# Editing a minibinder against a Boletales acyl-CoA N-acyltransferase

The target, an acyl-CoA N-acyltransferase from Boletales or possibly one domain of it: MKTFAEGSALWFSLVHKESLNFIGFCCINLLEAKNRDARLGITIASEFWGKGYGTEATRFTVNHAFRYFGLQRISLDVTEGNARARAVYAKLGFKVEGRKRRGNWVDGHWEDIIYMGVLDDEWTEMYPKH

The starting binder, 81 residues long: MTIELDGIEVEIEDDIDDEDALALLELLVRQLELVDEYEEDKDDPLRRAKIITVSDDTFILEIELPPEAAEALKKAMEKLQ

Modelled complex:
Amino acid sequence: MKTFAEGSALWFSLVHKESLNFIGFCCINLLEAKNRDARLGITIASEFWGKGYGTEATRFTVNHAFRYFGLQRISLDVTEGNARARAVYAKLGFKVEGRKRRGNWVDGHWEDIIYMGVLDDEWTEMYPKH
Amino acid sequence: MTIELDGIEVEIEDDIDDEDALALLELLVRQLELVDEYEEDKDDPLRRAKIITVSDDTFILEIELPPEAAEALKKAMEKLQ
């Protein structure tokens, strides 16, 4: 069994093959090691939105993390106004686990921060590995 | 293949041609320089990298970093976008 080294993060830069342009990045940060949980972050450059890269990158990163790092779950937070990211996460099977009311100030108003997560057995059922 | 770049071990998957590998290594160097700008110890032994094909049209450059370095890189990459 392989586990994250305590105090490690994984960074994934995504690059378009044909142009070699930077698409975006994903990051996985181990939370407390005993909980076997990590925080996911993702950013896709706007010229690559709507093309499936966010879904592909997130699926790869989550699959890699479960397969190789002994995690039992993956966590993330996302602002309620970030509908694109929330749609990607929901499509991939992340479930809402809570919200921080008025956790973010943006464009002259407050919005909530939404916490989402996915469990390793849920992921295996949705995406059986080979 | 495995190479050493600026004291960091880099694994490159066999199906990546030389031109693409060089471009991805250049990106790696640039990203590590951004981390070093925000960090005092740029020779941290936890830094490892791997260049991976993910799909028909996407490469991934995987970098193992300390959490503080990953946050610094996030800030730097967001500033450059």
């Amino acid at each position: 069994m392989k586990t994250f080294a305590e105090g490690s993060a994984l960074w994934f830069s995504l690059v378009h093959k044909e142009s070699l342009n930077f698409i975006g990045f994903c990051c996985i940060n181990l939370l407390e090691a005993k909980n076997r949980d990590a925080r996911l972050g993702i950013t896709i450059a706007s010229e690559f939105w709507g093309k499936g890269y966010g879904t592909e990158a997130t699926r790869f990163t989550v699959n890699h993390a479960f397969r190789y790092f002994g995690l039992q779950r993956i966590s993330l937070d996302v602002t309620e106004g970030n509908a694109r990211a929330r749609a990607v996460y929901a499509k991939l099977g992340f479930k809402v686990e809570g919200r921080k009311r008025r956790g973010n100030w943006v464009d002259g108003h407050w919005e909530d921060i939404i916490y989402m997560g996915v469990l390793d057995d849920e992921w295996t059922e949705m995406y059986p590995k080979h | 293949m495995t190479i050493e770049l600026d004291g960091i071990e880099v694994e490159i998957e066999d199906d990546i041609d030389d031109e693409d590998a060089l471009a991805l290594l250049e990106l790696l160097v640039r990203q590590l320089e951004l981390v070093d700008e925000y960090e005092e110890d740029k020779d941290d032994p936890l830094r490892r990298a791997k260049i991976i094909t993910v799909s028909d049209d996407t490469f991934i450059l995987e970098i193992e970093l300390p959490p503080e370095a990953a946050e610094a890189l996030k800030k730097a990459m967001e500033k450059l976008q």

The binder's fourth strand pairs with the target strand running from Ala9 to Val15. Its third strand reaches target Lys17, Glu56 and Phe60, while its helices meet target Trp11, Leu20, Phe22 and Phe25. All structures and outcomes here are computed, with no experimental confirmation.

Each candidate edits the working design, meaning the best binder so far.

## The pairing strand and its flanking helices

Problem: Are alanine 23 to valine, leucine 61 to tyrosine and leucine 73 to phenylalanine together an upgrade?

Solution: No, they are a large predicted downgrade. The original residues meet target Leu20, Ser13 and Trp11, respectively. With all three enlarged, no reliable pose emerges, so the cause is unclear.

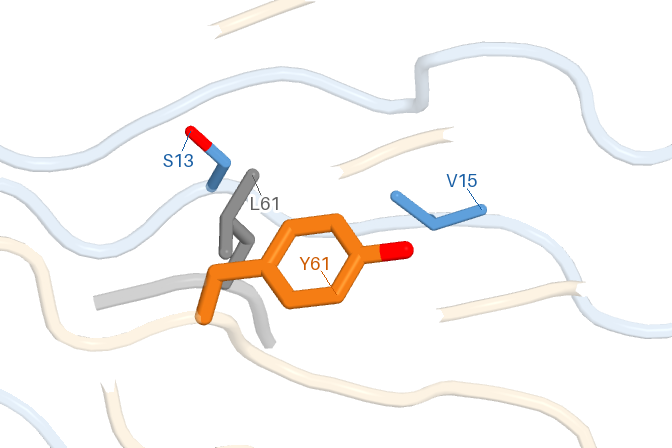
Leucine 61 to tyrosine near target Ser13 and Val15, with the old side chain gray, the new one orange and target residues blue. Only one of the repeated predictions is pictured each time, with dashes for its possible hydrogen bonds; only those that persist from model to model count as bonds in the text.

Problem: Is the binder improved by glutamate 64 to isoleucine, leucine 65 to phenylalanine and lysine 74 to arginine?

Solution: It appears not; predicted binding worsens. Ile64 gives up a hydrogen bond to target Ser8, Phe65 adds contact with target Trp11, and Arg74 sits near target Arg39. Repulsion between the arginines may contribute.

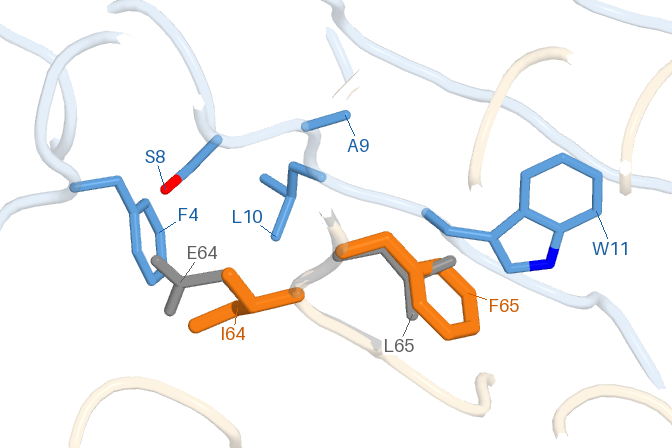
Glutamate 64 to isoleucine and leucine 65 to phenylalanine beside target Ser8, Leu10 and Trp11.

Problem: Should leucine 73 to alanine make binding worse?

Solution: Yes, predicted binding is worse. Alanine still touches target Trp11, but probably covers less of its broad ring, and contacts shift elsewhere.

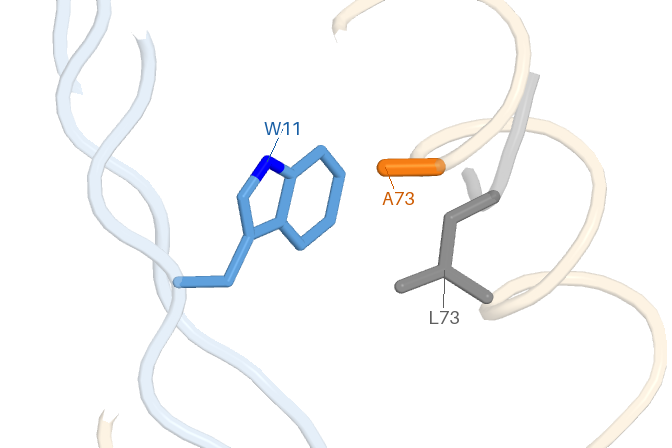
Leucine 73 to alanine beside target Trp11.

Problem: Do phenylalanine 59 to tryptophan, isoleucine 63 to phenylalanine and lysine 74 to tyrosine make an upgrade?

Solution: No, a predicted downgrade. Trp59 adds packing against target Val15, while Phe63 and Tyr74 both stay on target Trp11. Binder Thr53 loses target Lys17, but the contacts offer no clear explanation.

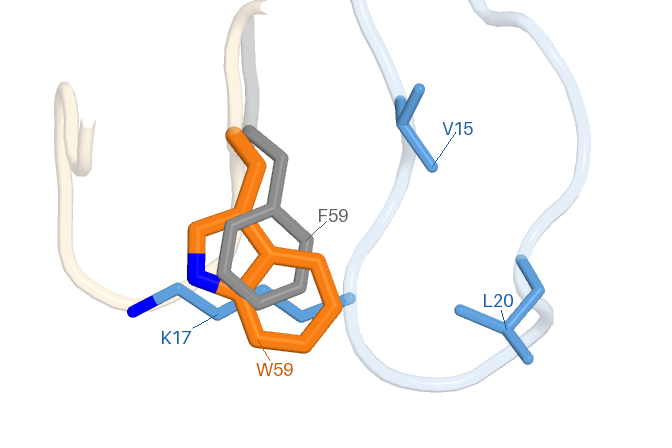
Phenylalanine 59 to tryptophan among target Val15, Lys17 and Leu20.

Problem: Does leucine 61 to glutamine improve the binder?

Solution: It appears not; predicted binding worsens sharply. Leu61 pairs its backbone with target Ser13, and the candidate has no dependable pose. Since tyrosine here also accompanied a lost pose, this strand may need a nonpolar side chain of leucine's size.

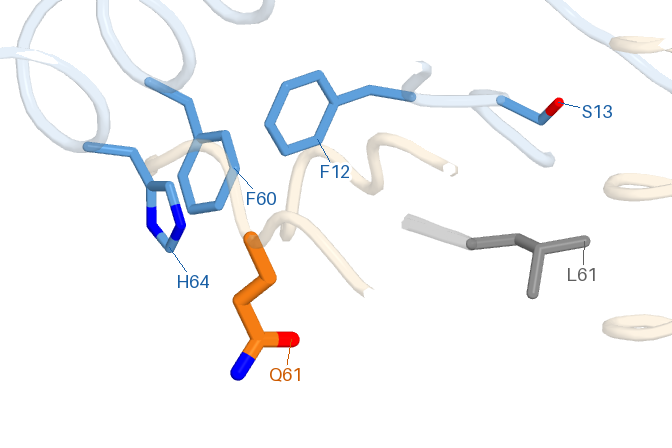
Leucine 61 to glutamine, overlaid on the earlier design's pose, with target Phe12, Ser13, Phe60 and His64.

## The third strand, the tail and nearby positions

Problem: Should isoleucine 52 to phenylalanine, glutamate 64 to isoleucine and glutamine 81 to leucine weaken binding?

Solution: No, this candidate is predicted to bind better and becomes the working design. Phe52 stays against target Phe60, and Ile64 loses the bond to target Ser8. Where Gln81 only grazed the target, Leu81 rests on its Phe22, Phe25 and Ala45. That nonpolar patch plausibly suits leucine, though no edit can be credited alone.

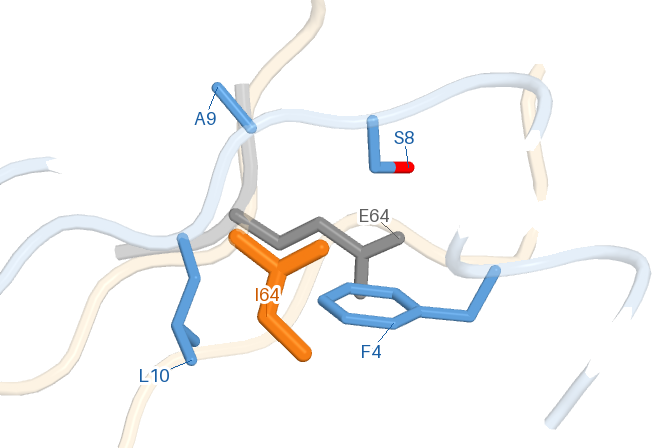
Glutamate 64 to isoleucine near target Ser8, Ala9 and Leu10.

Problem: Is threonine 53 to serine an upgrade?

Solution: Yes, a predicted upgrade, and it is carried forward. Threonine packed against target Lys17, whereas serine hydrogen-bonds to it. Binder Phe52 also reaches target His64, and binder Val54 and Thr58 engage target Glu56. Dropping a methyl group may let the strand settle closer.

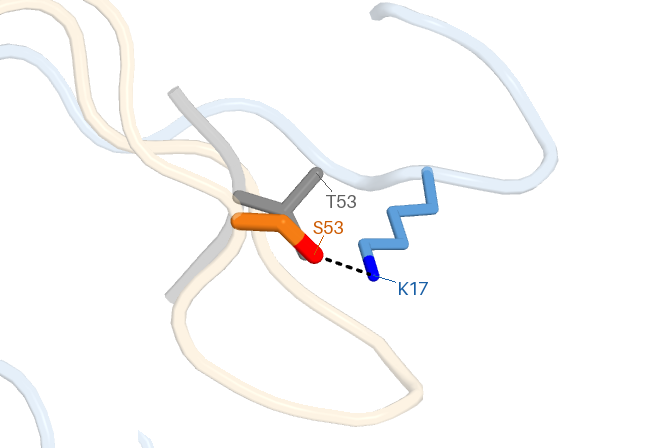
Threonine 53 to serine beside target Lys17.

Problem: Is the binder improved by aspartate 17 to serine, threonine 58 to isoleucine and proline 67 to glutamine?

Solution: It appears not; the prediction hardly changes. Binder position 17 has no stable target contact either way. Ile58 trades a hydrogen bond to target Glu56 for packing on it and Tyr53, while Gln67 adds bonds to the target backbone. Gains and losses may cancel.

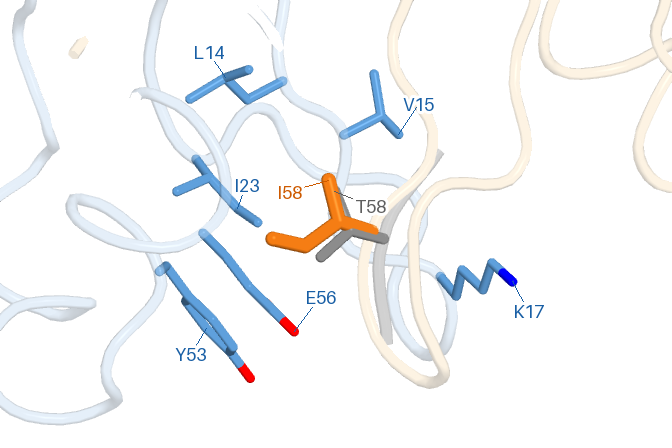
Threonine 58 to isoleucine near target Leu14, Tyr53 and Glu56.

## Along the pairing strand

Problem: Should phenylalanine 59 to tyrosine, isoleucine 63 to valine and proline 67 to glutamine make binding worse?

Solution: No, predicted binding is about the same. Tyr59 preserves the ring against target Lys17 and Leu20. The shorter Val63 stops packing on target Trp11 but keeps its backbone bond, and Gln67 again bonds to the target backbone.

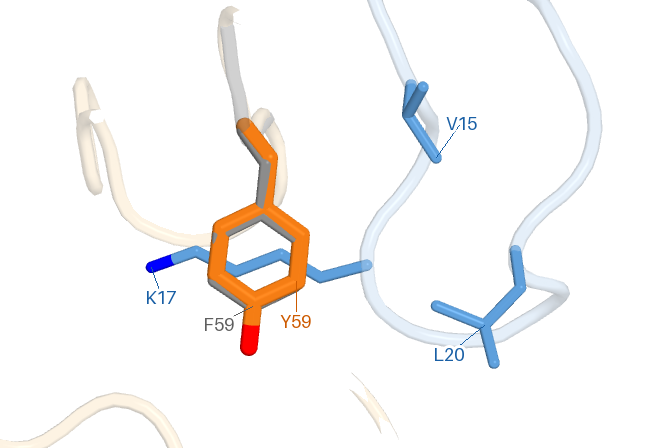
Phenylalanine 59 to tyrosine among target Val15, Lys17 and Leu20.

Problem: Is isoleucine 64 to valine an upgrade?

Solution: No, it is a predicted sideways move. Isoleucine rests on target Leu10 in the working design, while valine only brushes it, suggesting that this contact contributes little.

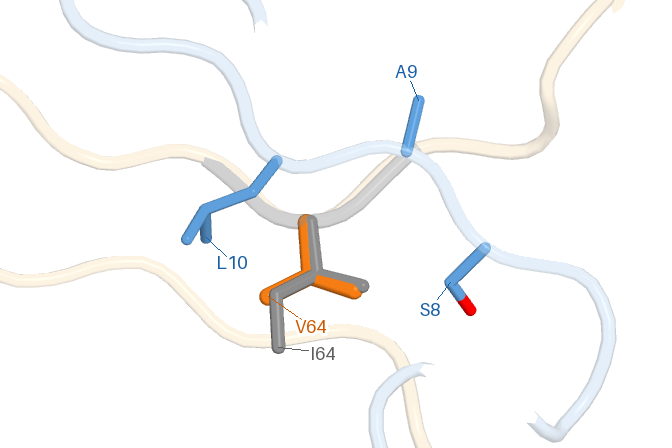
Isoleucine 64 to valine near target Ser8, Ala9 and Leu10.

Problem: Does phenylalanine 59 to asparagine improve the binder?

Solution: It appears not; predicted binding falls steeply. Asparagine keeps the backbone bond to target Val15 and contact with Lys17, but loses target Leu20. A small polar group probably cannot replace a ring against that greasy side chain.

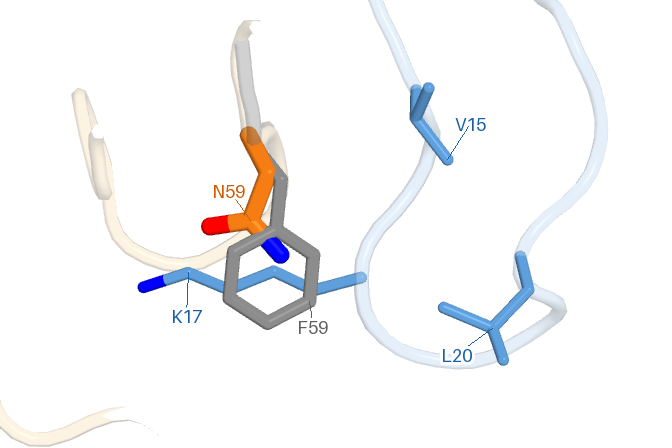
Phenylalanine 59 to asparagine among target Val15, Lys17 and Leu20.

Problem: Should proline 67 to glutamine alone weaken binding?

Solution: No, it is expected to bind about equally. Both residues lie against target Gly7 and Ser8, and glutamine adds bonds to the backbone of target Gly7, Ser8 and Leu30. These may merely replace bonds to water.

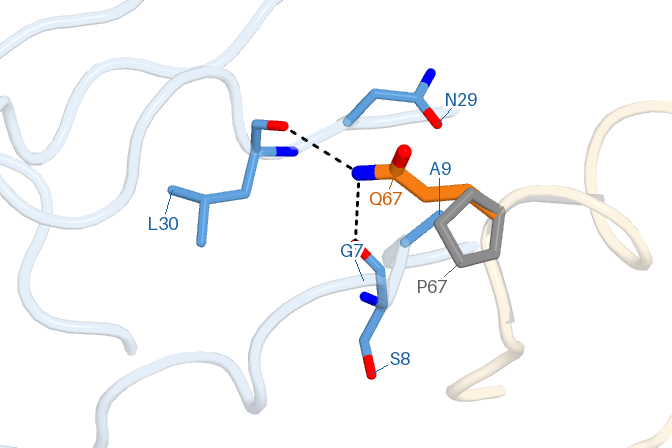
Proline 67 to glutamine near target Gly7, Ser8 and Leu30.

Problem: Are serine 53 to tryptophan, aspartate 56 to glutamate and leucine 65 to isoleucine an upgrade?

Solution: No, they are a large predicted downgrade. Binder position 56 still skims target Lys17, and position 65 still pairs with target Ala9. Trp53 loses serine's bond to Lys17, and the neighboring contacts gained with serine vanish. Bulk at 53 is the likeliest cause, though it is not tested alone.

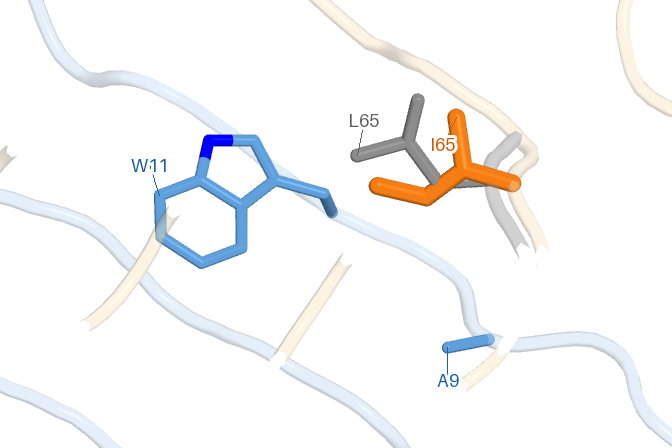
Leucine 65 to isoleucine near target Ala9 and Trp11.

## Facing the target's helices and beyond

Problem: Is the binder improved by threonine 58 to isoleucine, isoleucine 60 to valine and proline 67 to glutamine?

Solution: It appears not; predicted binding holds level. Ile58 spreads onto target Ile23 and Tyr53 but cannot hydrogen-bond to Glu56. Val60 keeps target Phe12 and Phe60 while losing Leu14, and Gln67 adds backbone bonds. The exchange seems roughly even.

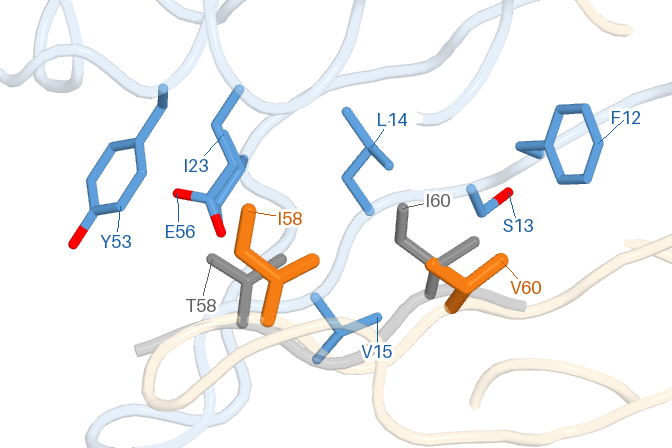
Threonine 58 to isoleucine and isoleucine 60 to valine near target Phe12, Leu14, Tyr53 and Glu56.

Problem: Should glutamate 62 to methionine make binding worse?

Solution: No, predicted binding is much the same. Methionine loses the hydrogen bond to target His64 but still lies against it and Phe12. A long side chain's reach may matter more here than its charge.

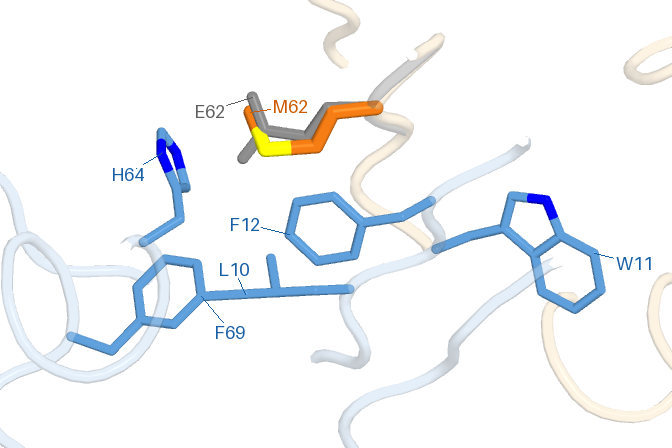
Glutamate 62 to methionine near target Phe12 and His64.

Problem: Is lysine 50 to aspartate an upgrade?

Solution: No, a sideways move in the prediction. Lysine had no lasting target contact, and aspartate forms a salt bridge with target Lys2. Water probably screens a charge pair this peripheral.

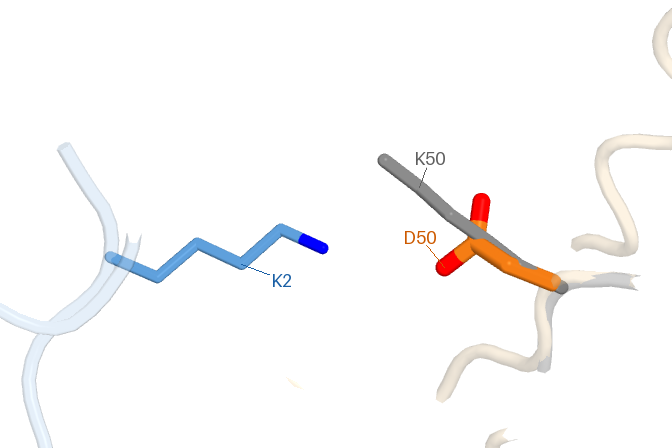
Lysine 50 to aspartate beside target Lys2.

Problem: Does leucine 73 to tyrosine improve the binder?

Solution: It appears not; predicted binding is far worse. Tyrosine stays on target Trp11, but binder Ile63 loses that ring, and binder Leu27 and Gln31 leave target Phe22. With alanine also worse, the space seems sized for leucine.

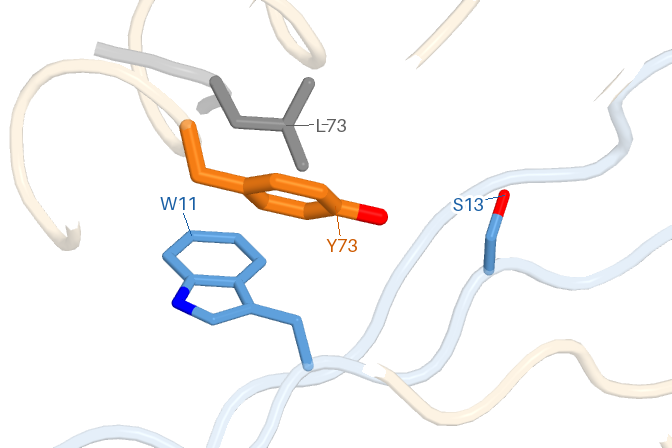
Leucine 73 to tyrosine near target Trp11 and Ser13.

Problem: Should phenylalanine 52 to valine, threonine 58 to tryptophan and glutamate 62 to asparagine weaken binding?

Solution: Yes, predicted binding is much weaker. Val52 loses target Phe60 and His64, and Asn62 also leaves His64, bonding instead to the backbone of target Trp11. Trp58 touches more of the target, yet binder Asp57 loses its bond to target Tyr53 and binder Phe59 loses target Leu20. Crowding and lost packing could both contribute.

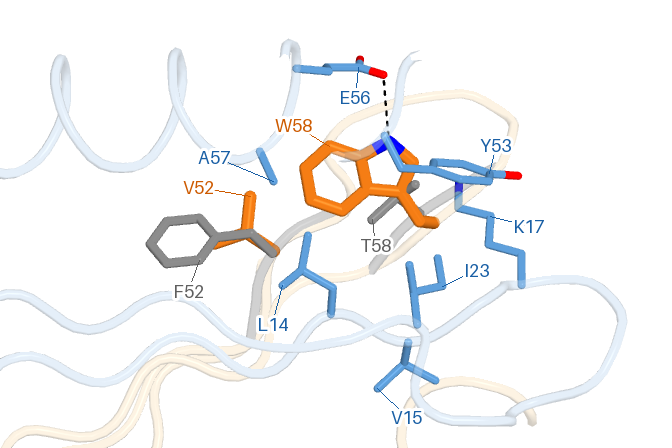
Threonine 58 to tryptophan and phenylalanine 52 to valine, with target Leu14, Tyr53 and Glu56.

## What this target wants

The best design carries isoleucine 52 to phenylalanine, threonine 53 to serine, glutamate 64 to isoleucine and glutamine 81 to leucine. Its modelled interface is confident, and it is predicted to bind better than the start.

Its sequence: MTIELDGIEVEIEDDIDDEDALALLELLVRQLELVDEYEEDKDDPLRRAKIFSVSDDTFILEIILPPEAAEALKKAMEKLL

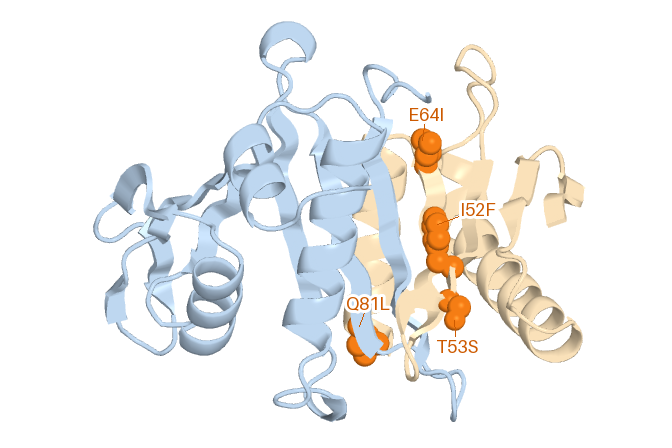
The final complex, with the target pale blue, the binder pale orange and side chains differing from the start as orange spheres.

The predictions favor a binder strand paired with target Ala9 through Val15 and supported by well-fitted nonpolar side chains. That means leucine at binder position 61, leucine at 73 against target Trp11, and phenylalanine or perhaps tyrosine at 59 over target Leu20. At 53 they favor a small serine that bonds to target Lys17. Phenylalanine at 52 against target Phe60 and leucine at 81 against target Phe22 and Phe25 also look useful, though their evidence is shared.

Binder positions 50, 62, 64 and 67 tolerate some change, and added polar bonds at 50 or 67 bring no predicted gain. The predictions argue against polar amides at 59 or 61, against shrinking or enlarging 73 and, more tentatively, against tryptophan at 53 or 58.